The target is an HTH hxlR-type domain-containing protein from bacteria.

Target sequence: MPESPKQALIDEFAARVILDQIADKWSVMILTVLCTEPSRFNAVKRRLGSITQKALTQALRRLERNGLIARRVITSSPIAVEYSITPLGRTLKDPVFALCAWTLAHEGEVERAQQEFDTRDQCADGHGHNEASRIVRHAPFRGQDRERHLVSDEADDG

Starting minibinder sequence: SRDEEDAAGGERTKRLIRYYVERGRPKDAFAPLSAFRARVAPQNDALVSDAFLTFRVSMNKANQ

The two are predicted to dock like this:
């Protein structure tokens, strides 16, 4: 509420808020729906499948507050509400696509690095002062990818 | 027309996405999505967003 003493902290928080939006699975998917076409609440909910009404309401409110989507009242009979992506929101389309592409292209490399780290973390070889190596970081089960990140028409262990 | 070609390409891309993701092969699904994105006309970019949404929705369904 005081604007001057908090402006520097607020500016840092704004950048973190945008990163949180990108990390939030529903917010990114909502932006993707609205990049396809402007949509009403129930149309967005149907396209997303499993999102609850409460989660969608909250995500739309945050996206609107951050200027990434716009809410428009259509003055027809009956009155309706439509959401659309803003020019600012559209700038996130390519970064999101690129991040998804990166994760799929490099999952095998990341898994190999994890396996090599975990092997060294046995400390049977006498190297034990790396406290980070003792914190177990299990792989997320996103997509259940096994070890392949190559594009091919063959079924890999997929 | 170019718009009809891109619309057909989008539908084919979405079919490939569903096929591969349902079988636990998301990398194989992402390659045709990337290829479609690279060739679609700029005025039809919404078709890329639609195919990408299909990828994300399919991935959510495939997760436990």
């Amino acid at each position: 509420m005081p604007e001057s003493p908090k402006q520097a902290l607020i500016d840092e928080f704004a950048a973190r808020v945008i990163l949180d939006q990108i990390a939030d699975k529903w917010s990114v998917m909502i932006l993707t729906v609205l990049c396809t076409e402007p949509s009403r609440f129930n149309a967005v909910k149907r396209r997303l499948g499993s999102i609850t009404q409460k989660a969608l309401t909250q995500a739309l409110r945050r996206l609107e507050r951050n200027g990434l989507i716009a809410r428009r009242v259509i003055t027809s009979s009956p009155i309706a509400v439509e959401y659309s992506i803003t020019p600012l929101g559209r700038t996130l389309k390519d970064p999101v696509f690129a991040l998804c592409a990166w994760t799929l292209a490099h999952e095998g490399e990341v898994e190999r690095a994890q396996q090599e780290f975990d092997t060294r973390d046995q400390c049977a070889d006498g190297h034990g002062h790396n406290e980070a190596s003792r914190i177990v970081r299990h792989a997320p089960f996103r997509g259940q990818d096994r070890e392949r990140h190559l594009v091919s028409d063959e079924a890999d262990d997929g | 027309s170019r718009d009809e070609e891109d619309a057909a390409g989008g539908e084919r891309t979405k079919r490939l996405i569903r096929y591969y993701v349902e079988r636990g092969r998301p990398k194989d699904a992402f390659a045709p999505l990337s290829a479609f994105r690279a060739r679609v006309a700029p005025q039809n970019d919404a078709l890329v967003s639609d195919a990408f949404l299909t990828f994300r929705v399919s991935m959510n369904k495939a997760n436990q």

All structures of the complex are computed models, and the binding outcomes drawn from them are predictions rather than measurements.

## Serine at position 28

The first mutant has serine in place of Asp28, in the binder's second helix, and predicted affinity falls sharply. The aspartate has no stable contact with the target, yet without it the binder cannot be placed reliably. The contacts do not explain this loss. The starting design remains the parent sequence, on which the next mutant is built.

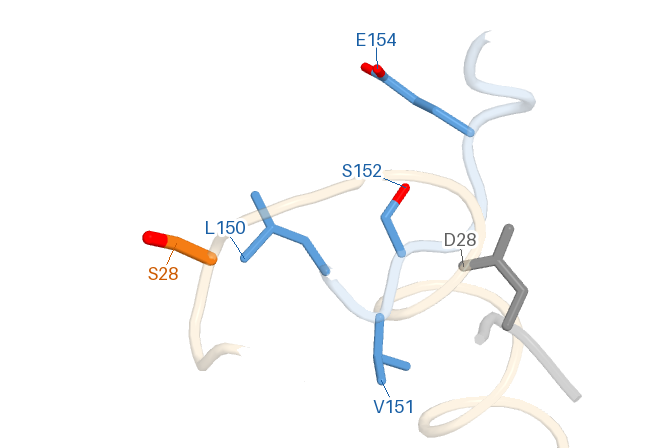
Serine (orange) in place of binder Asp28 (gray), overlaid on the earlier pose, with target Leu150, Val151, Ser152 and Glu154 in blue. Throughout, dashed lines are the polar contacts of just the one model drawn; the description keeps to bonds found in a majority of the models.

## Positions 27, 30 and 34

With arginine in place of Lys27, glycine in place of Phe30 and methionine in place of Ser34, all in helix 2, predicted binding is greatly reduced. In the parent sequence, Phe30 rests against target Phe97, Cys100, Ala101 and Leu104, while the other two residues only graze the surface. The mutant has no dependable binding mode. Loss of the aromatic ring is a plausible cause, although the three effects cannot be separated.

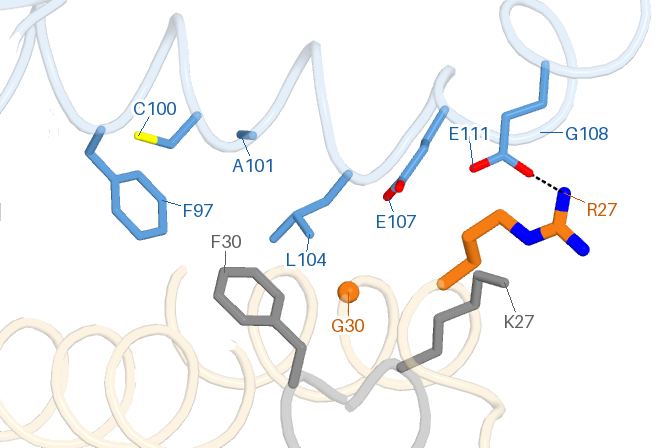
Arginine and glycine in place of binder Lys27 and Phe30, with target Phe97, Cys100, Ala101 and Leu104.

## Positions 27, 50 and 63

This mutant combines leucine in place of Lys27, serine in place of Asp50 and histidine in place of Asn63. Predicted affinity falls steeply, and the binder's placement becomes uncertain. Of the original residues, only Asp50 in helix 3 is firmly engaged, through a salt bridge to target Arg47 and a backbone hydrogen bond to target Thr36. Removing its charge may contribute, but that mutation is not tested alone.

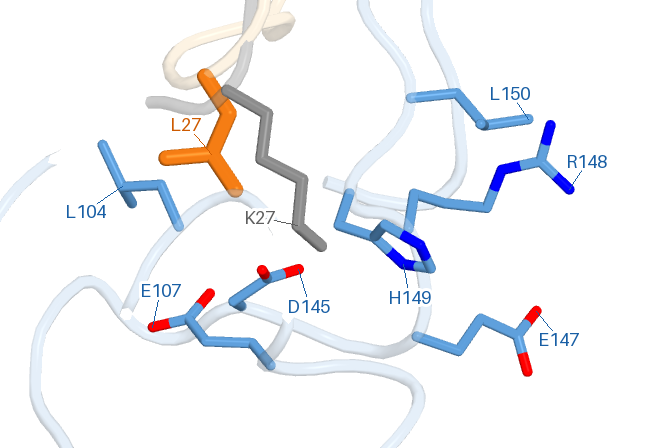
Leucine in place of binder Lys27, overlaid on the earlier pose, with target residues including Leu104 and Glu107.

## Glutamate at position 49

Glutamate in place of Ser49, in helix 3, improves predicted binding. The serine lies against target Cys35 and Thr36, whereas the glutamate keeps Cys35 and reaches target Lys93. A negative charge probably suits the neighborhood of this lysine, even though no salt bridge is modeled. The mutant becomes the parent sequence.

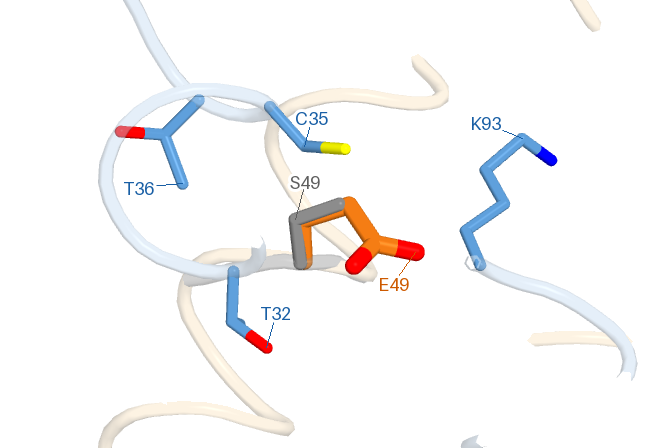
Glutamate in place of binder Ser49, with target Thr32, Cys35, Thr36 and Lys93.

## Glutamine at position 56

With glutamine in place of Arg56, also in helix 3, predicted affinity rises markedly. Arginine touches only target Met29; glutamine retains that contact and adds packing and a hydrogen bond with target Thr32. The binder also shifts, bringing its Val57 against Met29 and its Asn60 into a hydrogen bond with target Lys25. The shorter, neutral side chain appears to let the helix seat better. This mutation is carried forward.

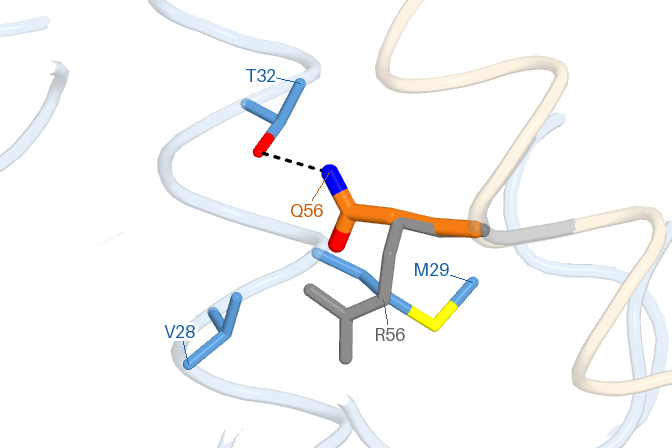
Glutamine in place of binder Arg56, with the old binder overlaid on the new pose beside target Val28, Met29 and Thr32.

## Positions 30, 60 and 64

Glutamate in place of Phe30, isoleucine in place of Asn60 and asparagine in place of Gln64 together reduce predicted binding severely, leaving no trustworthy model of the complex. The mutations put a charge where the ring covered a nonpolar patch, remove the amide that bonds to target Lys25, and alter a terminal residue that just brushes target Ser50. The first seems the most costly chemically, but its share is unknown.

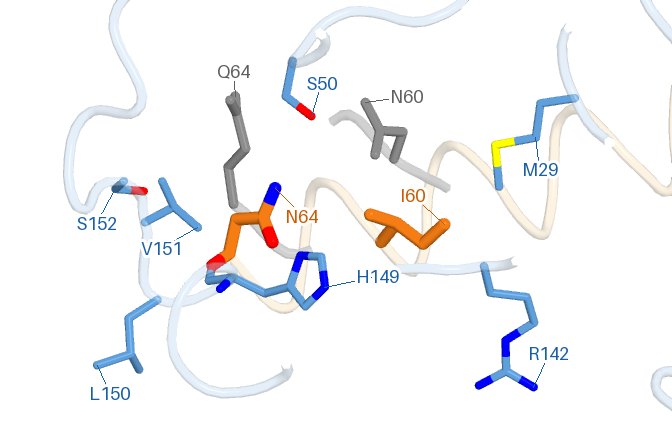
Isoleucine and asparagine in place of binder Asn60 and Gln64, with target residues including Met29 and Ser50.

## Positions 32, 48 and 49

The next mutant carries alanine in place of Pro32, phenylalanine in place of Val48 and aspartate in place of Glu49. Predicted affinity rises. Phe48 meets target Lys93 and Phe97, where valine had no lasting contact, and Asp49 forms a salt bridge with Lys93 while touching target Cys35 and Thr36. Neither residue at position 32 engages the target, though alanine may steady helix 2.

The pose shifts, separating binder Ala46 from target Thr36 and binder Phe55 from target Cys100. No single mutation can be credited with the net gain, and all three enter the parent sequence.

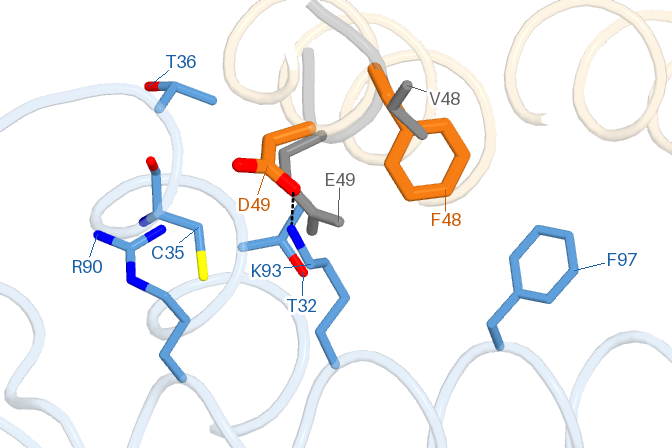
Phenylalanine and aspartate in place of binder Val48 and Glu49, with target Cys35, Thr36, Lys93 and Phe97.

## Phenylalanine at position 57

Phenylalanine in place of Val57 causes a large fall in predicted affinity. Both side chains touch target Met29, but other contacts along helix 3 change: binder Phe52 loses target Thr32 and binder Asn60 loses target Lys25, although Phe55 regains target Cys100. The ring may be too bulky to fit without displacing its neighbors.

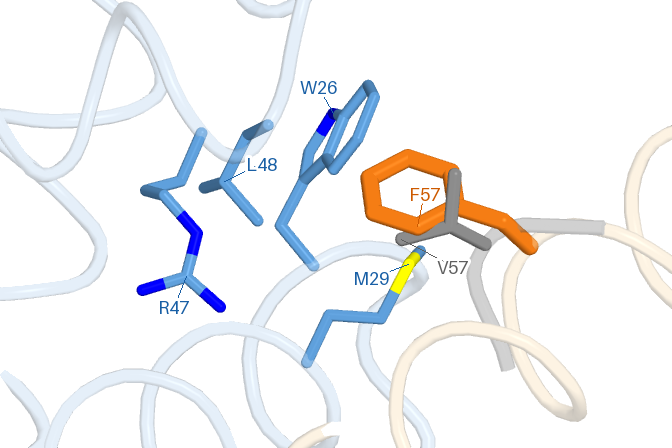
Phenylalanine in place of binder Val57, with target Trp26, Met29, Arg47 and Leu48.

## Phenylalanine at position 60

With phenylalanine in place of Asn60, late in helix 3, predicted binding is essentially unchanged. The ring gives up the hydrogen bond to target Lys25, still lies against Lys25 and Met29, and adds target Trp26. Extra packing may offset the lost polar interaction. The parent sequence keeps asparagine.

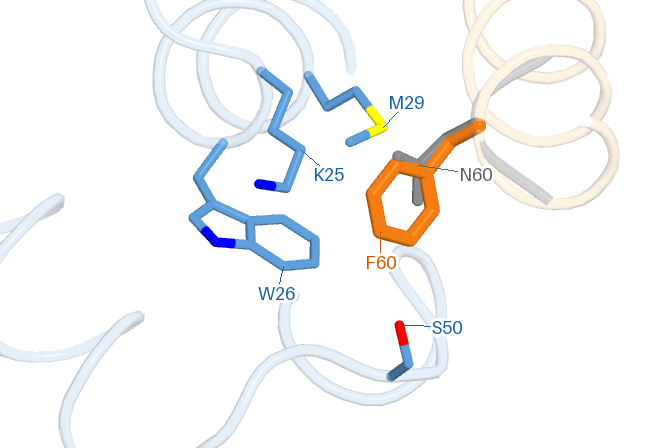
Phenylalanine in place of binder Asn60, with the old binder overlaid on the new pose beside target Lys25, Trp26 and Met29.

## Positions 26, 48 and 52

Methionine in place of Pro26, methionine in place of Phe48 and leucine in place of Phe52 are introduced together, and predicted binding is much reduced. Each position loses contact. Met26 only skims target Leu104, and Met48 keeps target Phe97 but not Lys93. Leu52 reaches only Thr32, where phenylalanine also covered target Val96, Phe97 and Cys100. Thinner hydrophobic packing is the likely cause, though it cannot be assigned to one site.

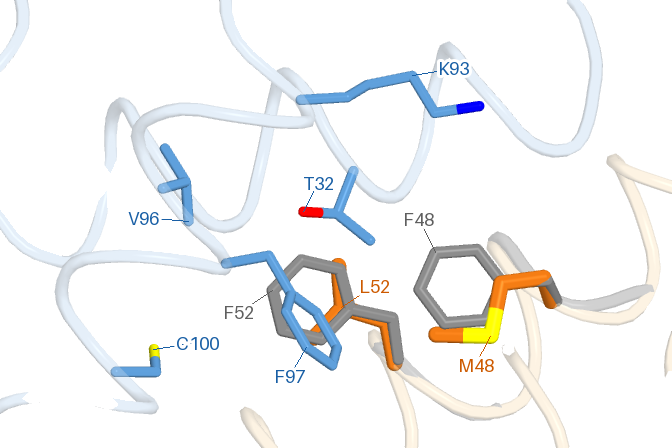
Methionine and leucine in place of binder Phe48 and Phe52, with target Thr32, Lys93, Val96, Phe97 and Cys100.

## Aspartate at position 37

When helix 2 carries aspartate in place of Arg37, predicted affinity falls sharply. Arginine forms a salt bridge with target Asp94 and lies against target Phe97, and the short aspartate maintains neither interaction. It may also be repelled by Asp94, which suggests that both length and positive charge are useful here.

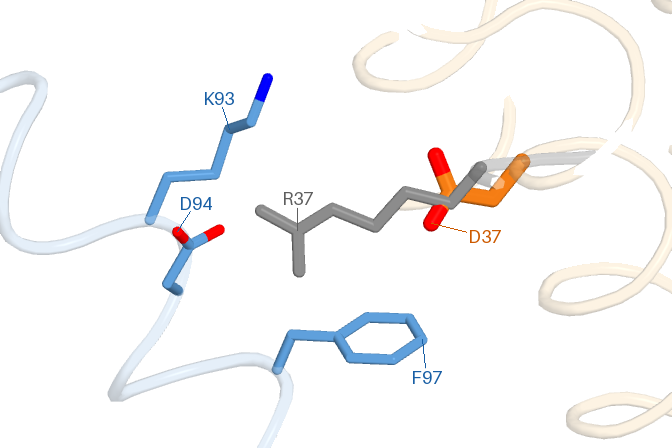
Aspartate in place of binder Arg37, with target Lys93, Asp94 and Phe97.

## Leucine at position 56

Leucine in place of Gln56 reduces predicted binding. It preserves the packing against target Met29 and Thr32, but its nonpolar side chain cannot hydrogen bond to the threonine. Because the two residues are similar in size, the comparison suggests that this bond itself contributes.

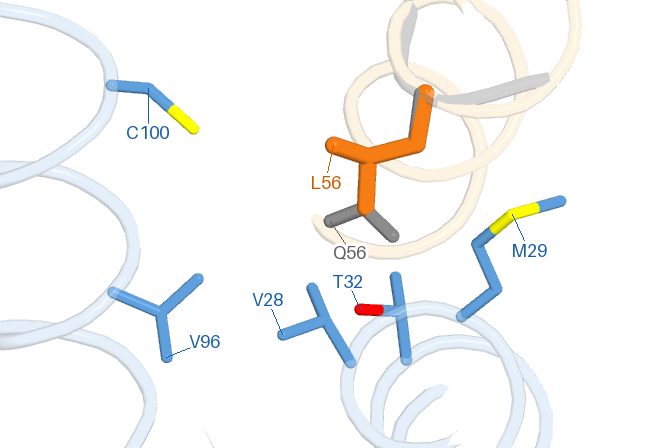
Leucine in place of binder Gln56, with target Val28, Met29 and Thr32.

## Tyrosine at position 56

With tyrosine in place of Gln56, predicted affinity falls far below that of the parent sequence. The ring contacts target Val28 and Cys100 instead of Met29 and Thr32, and binder Asn60 no longer packs against target Lys25. Although tyrosine has a hydroxyl group, it seems too long and rigid to reproduce the glutamine's hydrogen bond.

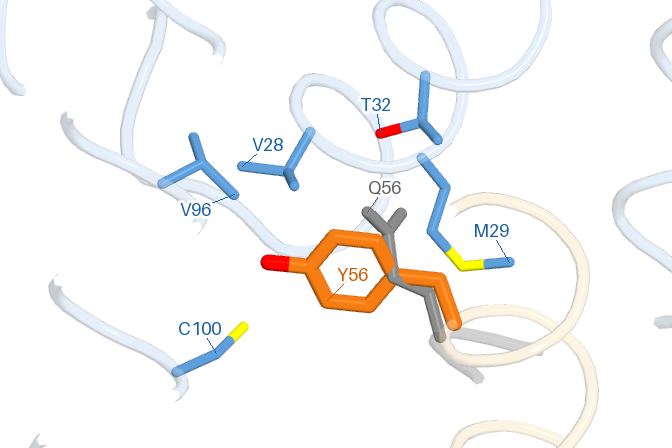
Tyrosine in place of binder Gln56, with target Val28, Met29, Thr32 and Cys100.

## Valine at position 53

Valine in place of Leu53, in helix 3, leaves predicted binding about the same. The smaller side chain still reaches target Thr32, Val33 and Arg47, which probably explains the tolerance. Binder Asp50 gains backbone hydrogen bonds to target Thr36 and Arg47, and binder Thr54 also bonds to Arg47. These additions bring no clear benefit, and leucine is retained.

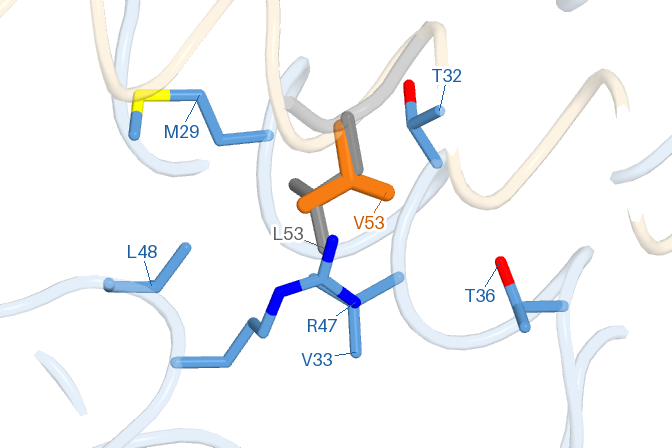
Valine in place of binder Leu53, with target Thr32, Val33, Thr36 and Arg47.

## Glutamate at position 57

For the mutant with glutamate in place of Val57, predicted binding is strongly reduced. Glutamate forms a salt bridge with target Arg47 but abandons target Met29, and binder Phe52 loses target Thr32, as it does with phenylalanine at position 57. The new ion pair apparently cannot make up for the disturbed packing.

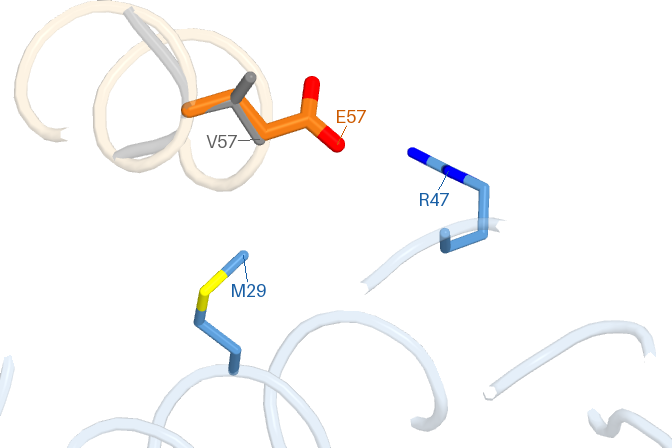
Glutamate in place of binder Val57, with the old binder overlaid on the new pose beside target Met29 and Arg47.

## Aspartate at position 60

Aspartate in place of Asn60 has little effect on predicted affinity. A salt bridge replaces the hydrogen bond to target Lys25, while the contact with target Met29 disappears. As with phenylalanine at this position, gain and loss seem to balance, and the mutation is not adopted.

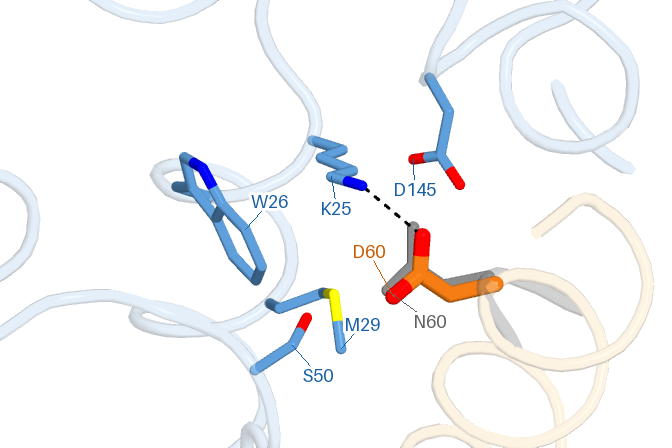
Aspartate in place of binder Asn60, with target Lys25, Trp26 and Met29.

## Phenylalanine at position 56

With phenylalanine in place of Gln56, predicted affinity falls steeply. The ring spreads across target Val28, Thr32, Val96 and Cys100, but loses both target Met29 and the hydrogen bond to Thr32. Together with the tyrosine mutant, this suggests that aromatic packing is a poor substitute for the glutamine's specific fit.

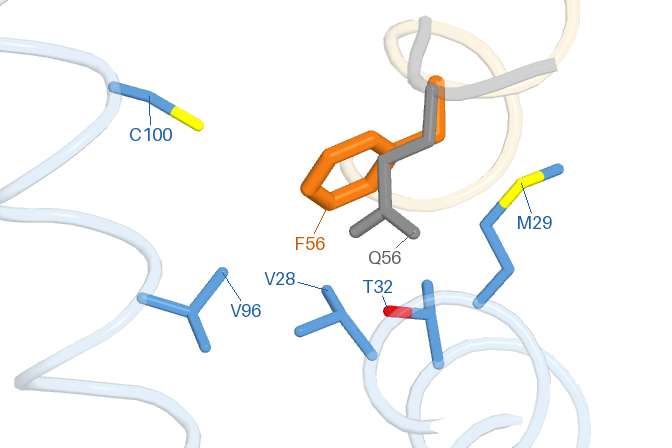
Phenylalanine in place of binder Gln56, with target Val28, Thr32, Val96 and Cys100.

## Tryptophan at position 52

Tryptophan in place of Phe52 keeps predicted binding roughly level. The larger ring retains target Thr32, Phe97 and Cys100 but not Val96, while binder Phe55 recovers its contact with Cys100. The site appears to accept either aromatic residue, and phenylalanine stays in the parent sequence.

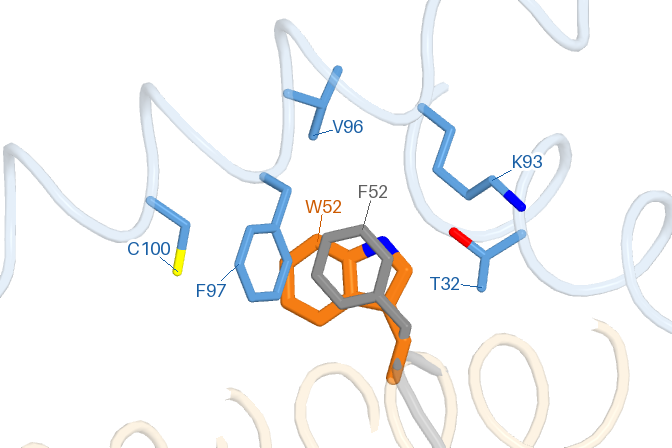
Tryptophan in place of binder Phe52, with target Thr32, Val96, Phe97 and Cys100.

## Isoleucine at position 56

Isoleucine in place of Gln56 greatly reduces predicted binding. It touches only target Met29, and both it and binder Phe52 lose contact with target Thr32. Leucine keeps that packing and costs less, so branching close to the backbone may add a shape penalty to the missing hydrogen bond.

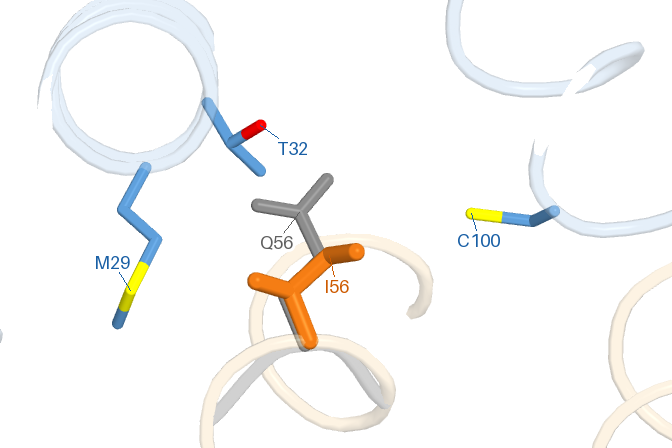
Isoleucine in place of binder Gln56, with the old binder overlaid on the new pose beside target Met29, Thr32 and Cys100.

## The final design and the target's preferences

The best design has alanine in place of Pro32, phenylalanine in place of Val48, aspartate in place of Ser49 and glutamine in place of Arg56. Its predicted binding is greatly improved over the start, and its interface is modeled with confidence.

Final sequence: SRDEEDAAGGERTKRLIRYYVERGRPKDAFAALSAFRARVAPQNDALFDDAFLTFQVSMNKANQ

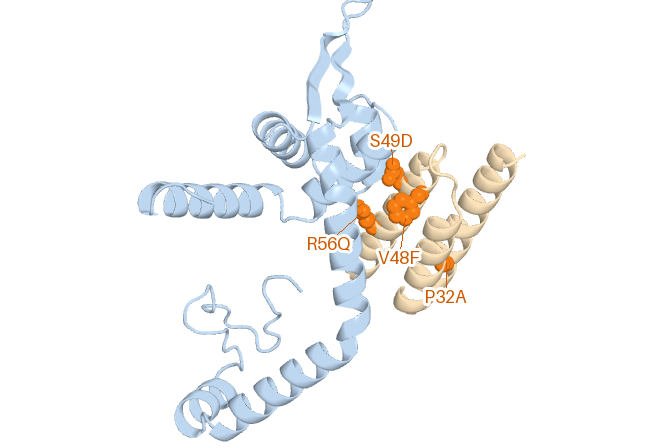
The final complex, with the target in pale blue, the binder in pale orange and side chains that differ from the start as orange spheres.

The predictions favor a hydrophobic center built around target Phe97. Binder Phe30, Leu33, Phe48 and Phe52 surround that residue, with tryptophan acceptable at position 52, while Pro26, Lys27 and Phe55 cover target Leu104. Complementary charges border this center: binder Arg37 pairs with target Asp94, Asp45 and Asp49 with target Lys93, and Asp50 with target Arg47.

Near target Met29 and Thr32, the models favor a precise fit. Glutamine, with its hydrogen bond to Thr32, is preferred at binder position 56 over every alternative tried, and position 57 favors the small, nonpolar valine. Position 53 accepts leucine or valine, and position 60 tolerates asparagine, aspartate or phenylalanine beside target Lys25.

The predictions argue against reversing the charge at binder position 37, placing arginine or an aromatic or aliphatic residue at 56, and adding a ring or a negative charge at 57. Removing the central aromatic residues also looks unfavorable, although that evidence comes only from combined mutations. Serine in place of Asp28 is disfavored as well, so a residue without stable target contacts cannot be assumed free to change.